Q: What is the target, and what is being edited? Residues are numbered sequentially along each chain.
Target: RLQARWKDKPIALMPNEYRLLRYLMEQPGHVFSRGQLIAALGKNEQPIDERTVDAWVSRLRRALRDVGAGYPLRTVRSLGYVLDKP
Starting nanobody: QVQLQESGGGLVQAGGSLRLSCAASGSISDILTMGWYRQAPGKQRELVAAITSDGYLEYANSVKGRFTISRDNAANTVYLQMNSLKPEDTAVYYCNVMDLDDYDEPDDYWGQGTQVTVSS

Modelled complex:
């Protein structure tokens, strides 16, 4: 099973948080709007909205902090979210 | 500040059921999600189940089909129905509420935890 890591430490992520991290890592430094994240990460069986994206970002942010990766996932107010290069 | 009151834990035999509840009160501005985490000795705290304010459900693979999360929006209360319990479910279960502050940054609030012990 796929597992995200920071300096050989596993990051405890649910599947959707892992999908979010992978998507953001494809373009570090690119600001993704909530609408772009909904379109990229949505599933047919359970539609998602901006509040769900915010929840996944918040949990991913917590997981990154817990393994010592700091705050690379930032909110750009009114625009969306960006992952800085680690 | 948000205060969380948890209840419902305890000792149960394998195959049994428990229902956890968590009521949120206090200075609630904008609840983003409510949910349950658990921590077994020597392990990191892991998400068990969560529900967003708009009703999006998320479960850990290990509990899917056995656990059901629900909420009472009027009471700001979240429930976790745990069926077909296994010894591997033994852990301290923590209620979590994620709220937005004035700067659009999430704030986390945690309960004190309730022990769930599943005996074989």
């Amino acid at each position: 099973r796929l597992q995200a890591r920071w300096k050989d430490k596993p990051i405890a992520l649910m599947p959707n948080e892992y999908r979010l991290l992978r998507y953001l890592m494809e373009q570090p430094g690119h600001v993704f709007s909530r609408g772009q994240l909904i379109a990229a990460l949505g599933k047919n069986e359970q539609p998602i909205d901006e509040r769900t994206v915010d929840a996944w970002v918040s949990r991913l942010r917590r997981a990154l902090r817990d393994v010592g990766a700091g705050y690379p996932l930032r909110t750009v107010r009114s625009l969306g979210y960006v992952l800085d290069k680690p | 500040q948000v205060q969380l009151q948890e209840s419902g834990g305890g000792l149960v035999q394998a195959g049994g059921s428990l229902r956890l509840s968590c009521a949120a009160s206090g200075s609630i501005s904008d609840i983003l999600t409510m949910g349950w985490y658990r921590q077994a000795p020597g392990k990191q705290r892991e998400l068990v189940a969560a529900i967003t304010s708009d009703g999006y459900l998320e479960y850990a693979n290990s509990v899917k089909g056995r656990f059901t999360i629900s909420r009472d929006n009027a009471a700001n209360t979240v429930y976790l129905q745990m069926n077909s319990l296994k010894p591997e479910d033994t852990a301290v279960y923590y209620c979590n509420v994620m709220d937005l502050d004035d700067y659009d940054e999430p704030d986390d609030y945690w309960g004190q935890g309730t022990q769930v012990t599943v005996s074989s």

A: The target is a bacterial winged helix-turn-helix domain-containing protein, a family best known for binding DNA; the sequence may be one domain of it. The binder is a nanobody, which makes contact mainly through three loops, CDR1 to CDR3.

Q: What does the target's site look like?

A: It is mostly helical and rich in arginine: R34, R51, R59, R61 and R62. Acids (D49, D54, D66) sit among them, with small or greasy residues such as A55 and M14 between. A loop around Q46 to D49 and strand residues T75 to Y81 complete it. Structures and binding changes alike are a computational model's forecasts, not observations. The starting nanobody, the first incumbent, has no reliable modelled pose.

Q: The first round is Y103G/E105M, both in CDR3. What happens?

A: With the starting pose unsettled, the old contacts of Y103 and E105 can't be read. The pair is predicted to be neutral, so the incumbent stays. In the new model G103 holds nothing steadily, while M105 rests against the target's Y71. The contacts don't show why this evens out.

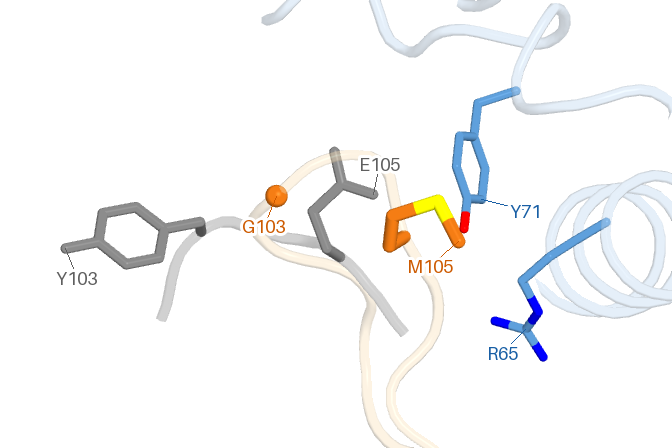
Close-up of Y103G/E105M near target residues R65 and Y71, old side chains gray, new ones orange and target residues blue, with the old binder laid onto the new pose. Each close-up shows one of several predicted models, with close polar atoms joined by dashes; the text goes by what most predictions agree on, which may be fewer bonds.

Q: Next, L32E/Y56Q, one edit in CDR1 and one in CDR2?

A: Neither L32 nor Y56 has a trustworthy contact to start from. Together the edits are expected to hurt, and the incumbent stays. The new residues can't be placed reliably either. Both edits give up greasy or aromatic surface, which may be the cost, but the two effects can't be separated.

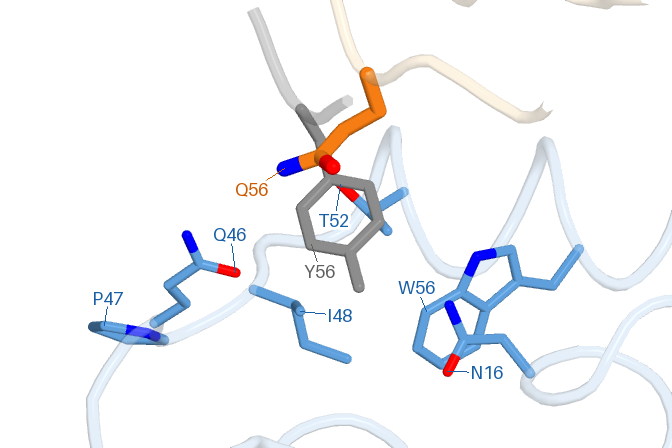
Close-up of Y56Q with target residues N16, Q46, P47, I48, T52 and W56.

Q: What about D102E in CDR3?

A: D102 has no dependable contact. The edit is predicted to be neutral and isn't carried forward. E102 has no dependable contact either. Since charge is kept and only length changes, a small effect is plausible.

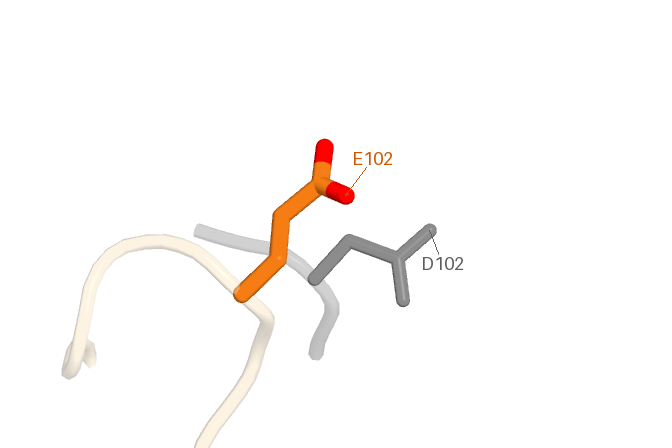
Close-up of D102E, with no target residue close enough to be drawn.

Q: And D54N in CDR2?

A: D54 also starts without a reliable contact. This time the edit is predicted to be beneficial, and N54 enters the incumbent. N54 now hydrogen-bonds to the target's D49 and packs against D49 and R51. Removing a negative charge beside an acid probably helps.

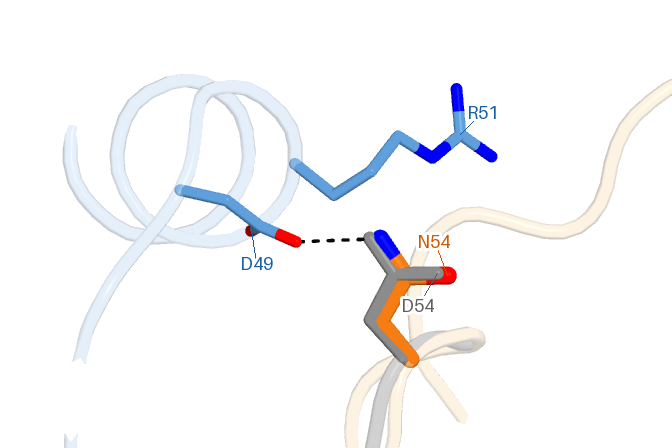
Close-up of D54N with target residues D49 and R51.

Q: The next round is N96D, at the start of CDR3. Does a charge help there?

A: N96 only grazes the target's R62. The edit is predicted to be neutral, so N96 remains. Yet D96 does form a salt bridge with R62. The contacts don't explain why that brings no gain.

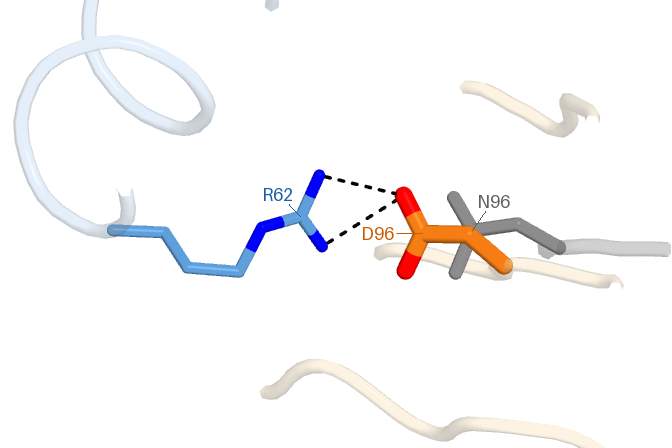
Close-up of N96D with target residue R62.

Q: P106A, late in CDR3?

A: P106 packs against the target's S58. The edit is predicted to stabilize the complex, and A106 joins N54 in the incumbent. The smaller alanine hardly reaches S58, so contacts alone don't account for the gain.

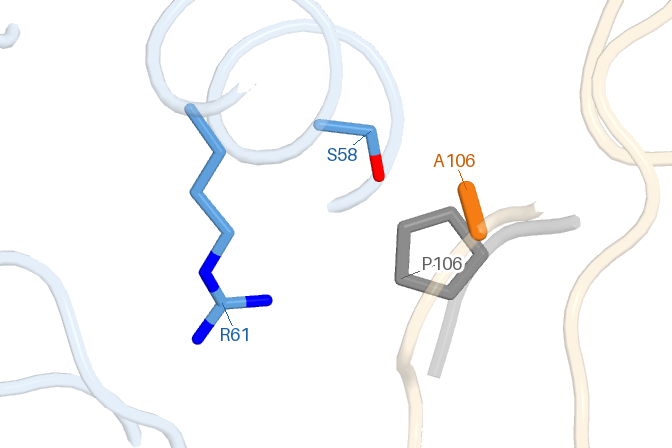
Close-up of P106A with target residues S58 and R61.

Q: L57A/E58D, neighbours in CDR2?

A: L57 makes a hydrogen bond to Q46 through its backbone. E58 hydrogen-bonds to W56 and pairs with R59, but lies near E17, another acid. The double edit is predicted to be strongly deleterious, and the incumbent stands. A57 merely brushes Q46. D58 keeps the W56 and R59 contacts and adds N16 and M14, while Y37, Y103 and W110 lose contacts with target arginines. Lost greasy bulk at 57 may contribute, but the blame can't be divided.

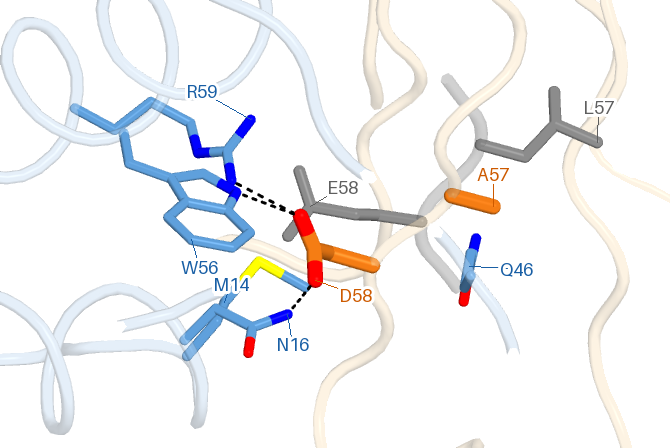
Close-up of L57A/E58D with target residues M14, N16, Q46, W56 and R59.

Q: T33E in CDR1 with D104W in CDR3?

A: T33 lightly touches A55 and R59, and D104 forms a salt bridge with R34. The pair is expected to help, and both edits are carried forward. E33 now pairs with R59 and packs on A55. W104 covers R34, T75, L79, G80 and Y81, and its backbone hydrogen-bonds to R61 and T75. A broad aromatic surface plausibly outweighs the lost salt bridge, though E33 could share the credit.

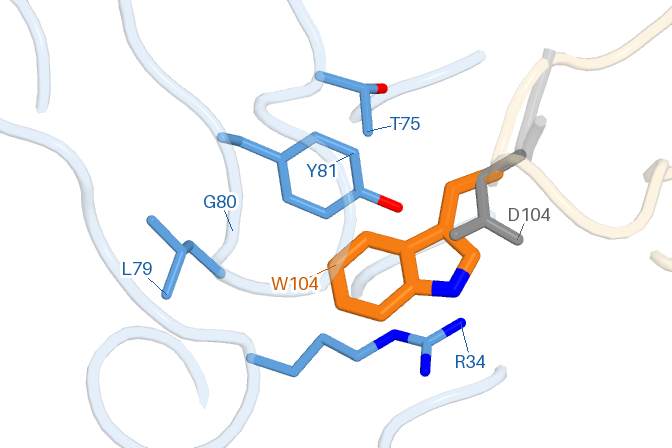
Close-up of D104W with target residues R34, T75, L79, G80 and Y81.

Q: Then E33P/L100Y, in CDR1 and CDR3?

A: In the incumbent, E33 has its salt bridge with R59 and packing on A55, while L100 packs on D54. The combination is predicted to destabilize the complex badly, so it is dropped. Y100 actually gains contacts, packing on R51 and D54 and hydrogen-bonding to S58 and to the backbone of D54 and A55. But P33 barely meets R51, and D30, I31 and L32 lose their holds on R51. Losing the acid at 33 is a likely part of the cost; neither edit is tested alone.

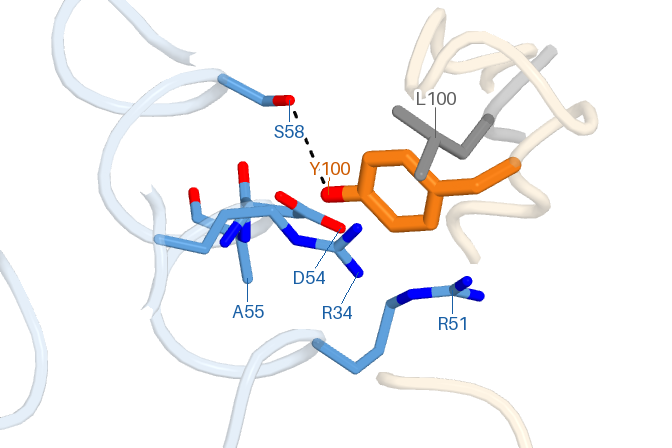
Close-up of L100Y with target residues R34, R51, D54, A55 and S58.

Q: I31D/L100E, again in CDR1 and CDR3?

A: I31 hydrogen-bonds to R51 through its backbone, and L100 packs on D54. The edits are predicted to be far worse than the incumbent, which is kept. The model no longer settles on a reliable pose. An acid at 100 would probably be unwelcome near D54, but I31D may matter as much.

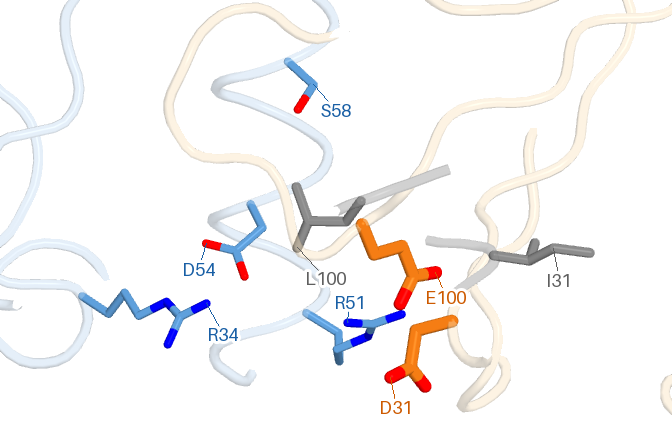
Close-up of I31D/L100E, laid onto the earlier design's pose, with target residues R34, R51, D54 and S58.

Q: T52G in CDR2?

A: The binder's T52 only skims the target's T52 and A55. Trimming it is predicted to be neutral, and the incumbent doesn't change. G52 has no steady contact; N54 gains a hydrogen bond to the target's T52, while E33 loses its packing on A55. A side chain doing so little has little to lose.

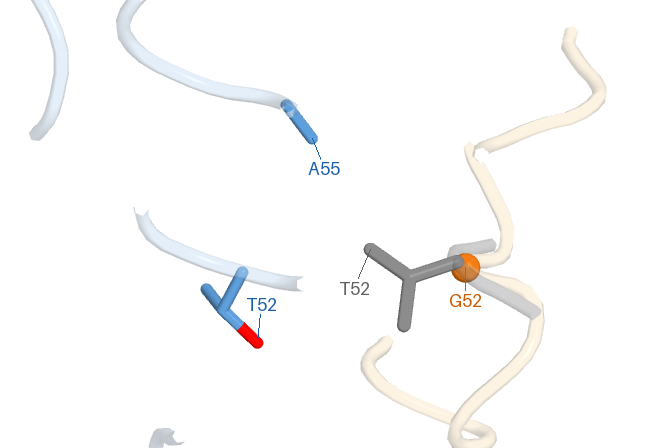
Close-up of T52G with target residues T52 and A55.

Q: Y56A/N96S, in CDR2 and CDR3?

A: Y56 packs on I48, T52 and W56, and N96 hydrogen-bonds to R62. The pair is expected to hurt, so both old residues stay. A56 hardly touches T52, whereas S96 keeps the bond to R62. That points towards the lost aromatic ring as the larger cost, though the edits aren't separated.

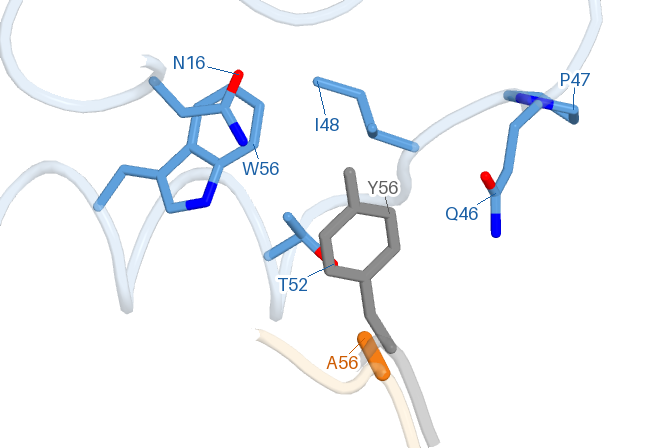
Close-up of Y56A with target residues N16, Q46, P47, I48, T52 and W56.

Q: N54D/L100F, which puts back the starting aspartate in CDR2 and changes CDR3?

A: N54 hydrogen-bonds to D49 and packs on R51; L100 packs on D54. The round is predicted to be neutral, with no change of incumbent. D54 again faces the like charge of D49 while still packing on R51, and F100 still packs on the target's D54. Phenylalanine may offset some repulsion, but the pairing hides each effect.

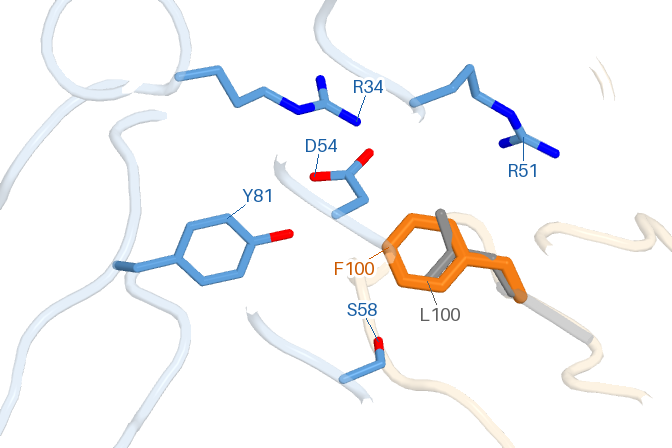
Close-up of L100F with target residues R34, R51, D54, S58 and Y81.

Q: D30Q in CDR1 with A50D in CDR2?

A: D30 has a salt bridge with R51, while A50 scarcely meets R59. Together the edits are predicted to be severely deleterious, and the incumbent holds. Q30 only grazes R51; I31 and S53 lose their hydrogen bonds to it too. D50 gains a salt bridge with R59, but that doesn't rescue the design. Losing the charge at 30 probably weakens the grip on R51, though A50D may also do harm.

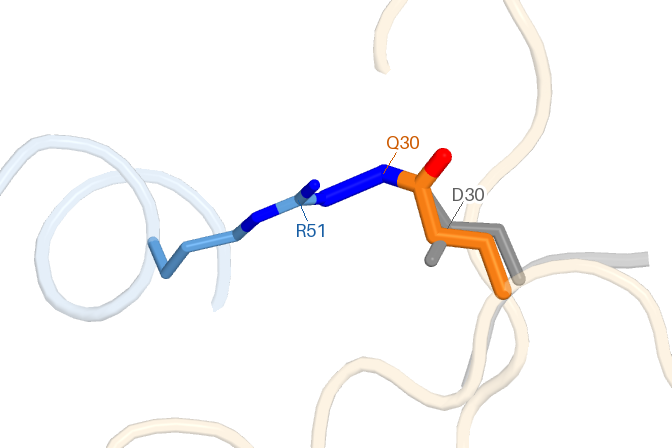
Close-up of D30Q with target residue R51.

Q: N96Y in CDR3, on its own?

A: N96 hydrogen-bonds to R62. The edit is predicted to destabilize the complex, and N96 stays. Y96 touches R59 and R62 only lightly, and M98 stops packing on A55, although Y37 now packs on R62. The bulkier ring probably suits this spot less well than a small polar group.

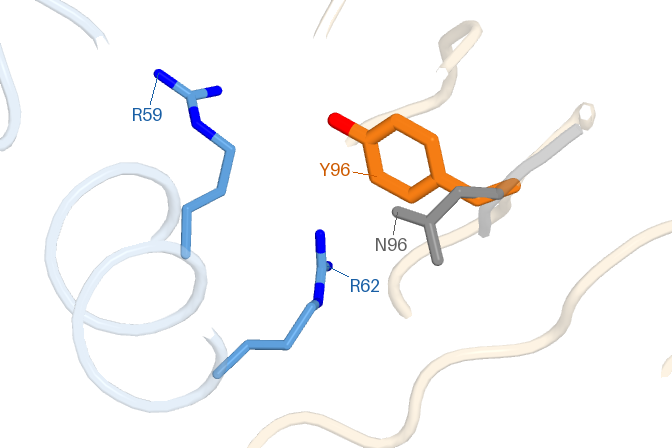
Close-up of N96Y with target residues R59 and R62.

Q: I28L in CDR1 with T52I in CDR2?

A: I28 has no steady contact, and T52 just skims the target's T52 and A55. The pair is predicted to be beneficial and becomes part of the incumbent. L28 still touches nothing steadily. I52 packs on R51, T52 and A55, and N54 hydrogen-bonds to T52, though E33 and M98 lose packing on A55. The added greasy surface at 52 is the likelier source, but I28L isn't isolated.

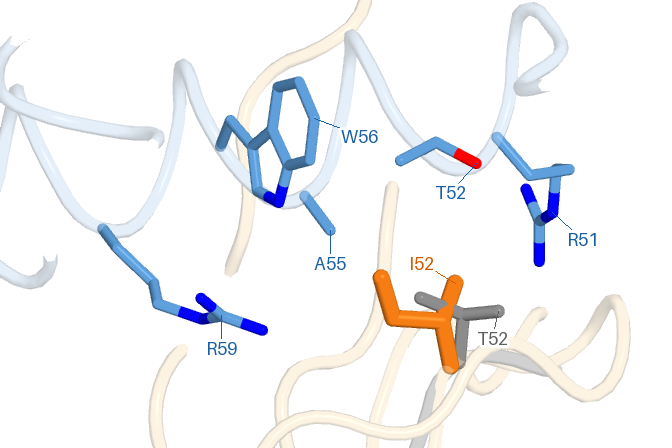
Close-up of T52I with target residues R51, T52, A55, W56 and R59.

Q: L32H/S53T, in CDR1 and CDR2?

A: L32 packs on R51, D54 and A55, and S53 hydrogen-bonds to R51. The edits are expected to hurt and are not kept. H32 hydrogen-bonds to the backbone of R51 and packs on R51 and A55, but no longer on D54. T53 packs on R51 without the hydrogen bond. D30 and I31 also let go of R51, and W104 loses its backbone bond to T75. The weakened hold on R51 may explain the result, but not which edit causes it.

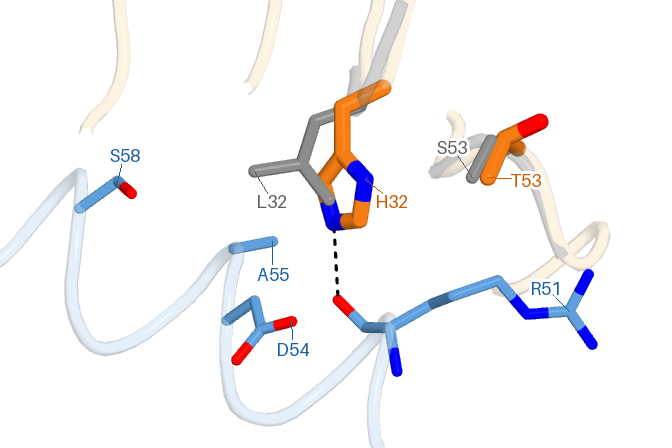
Close-up of L32H/S53T with target residues R51, D54, A55 and S58.

Q: Which design is best overall?

A: The incumbent from the I28L/T52I round, which carries I28L, T33E, T52I, D54N, D104W and P106A. It is predicted to be far better than the start, with a confident modelled interface.
Final design: QVQLQESGGGLVQAGGSLRLSCAASGSLSDILEMGWYRQAPGKQRELVAAIISNGYLEYANSVKGRFTISRDNAANTVYLQMNSLKPEDTAVYYCNVMDLDDYWEADDYWGQGTQVTVSS

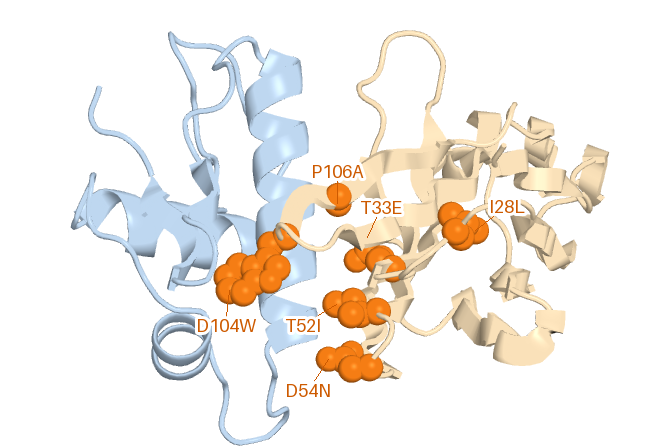
The whole final complex, target pale blue and binder pale orange, with side chains that differ from the start as orange spheres.

Q: What does this target want from a binder?

A: The predictions favor acids aimed at its arginines: D30 at R51, and E33 and E58 at R59. They also favor greasy or aromatic side chains beside them: L32 and I52 over R51 and A55, Y56 over I48 and W56, and W104 across R34, T75, G80 and Y81. Position 96 seems to want something small and polar for R62; tyrosine there is predicted to hurt.

Q: And what should be avoided?

A: Adding acids without checking their surroundings. N96D gains a salt bridge but no predicted benefit, and A50D gains one in a pair that fares far worse. Near D49, asparagine is favored over aspartate at 54, though aspartate is tolerated alongside L100F. At 100, leucine is the safe choice: phenylalanine is tolerated in that same pair, while tyrosine and glutamate appear only in pairs that fare far worse. Polar swaps at 32 and loss of the ring at 56 also look unwise, though each was tried only with another edit. P106A is favored for reasons the contacts don't reveal.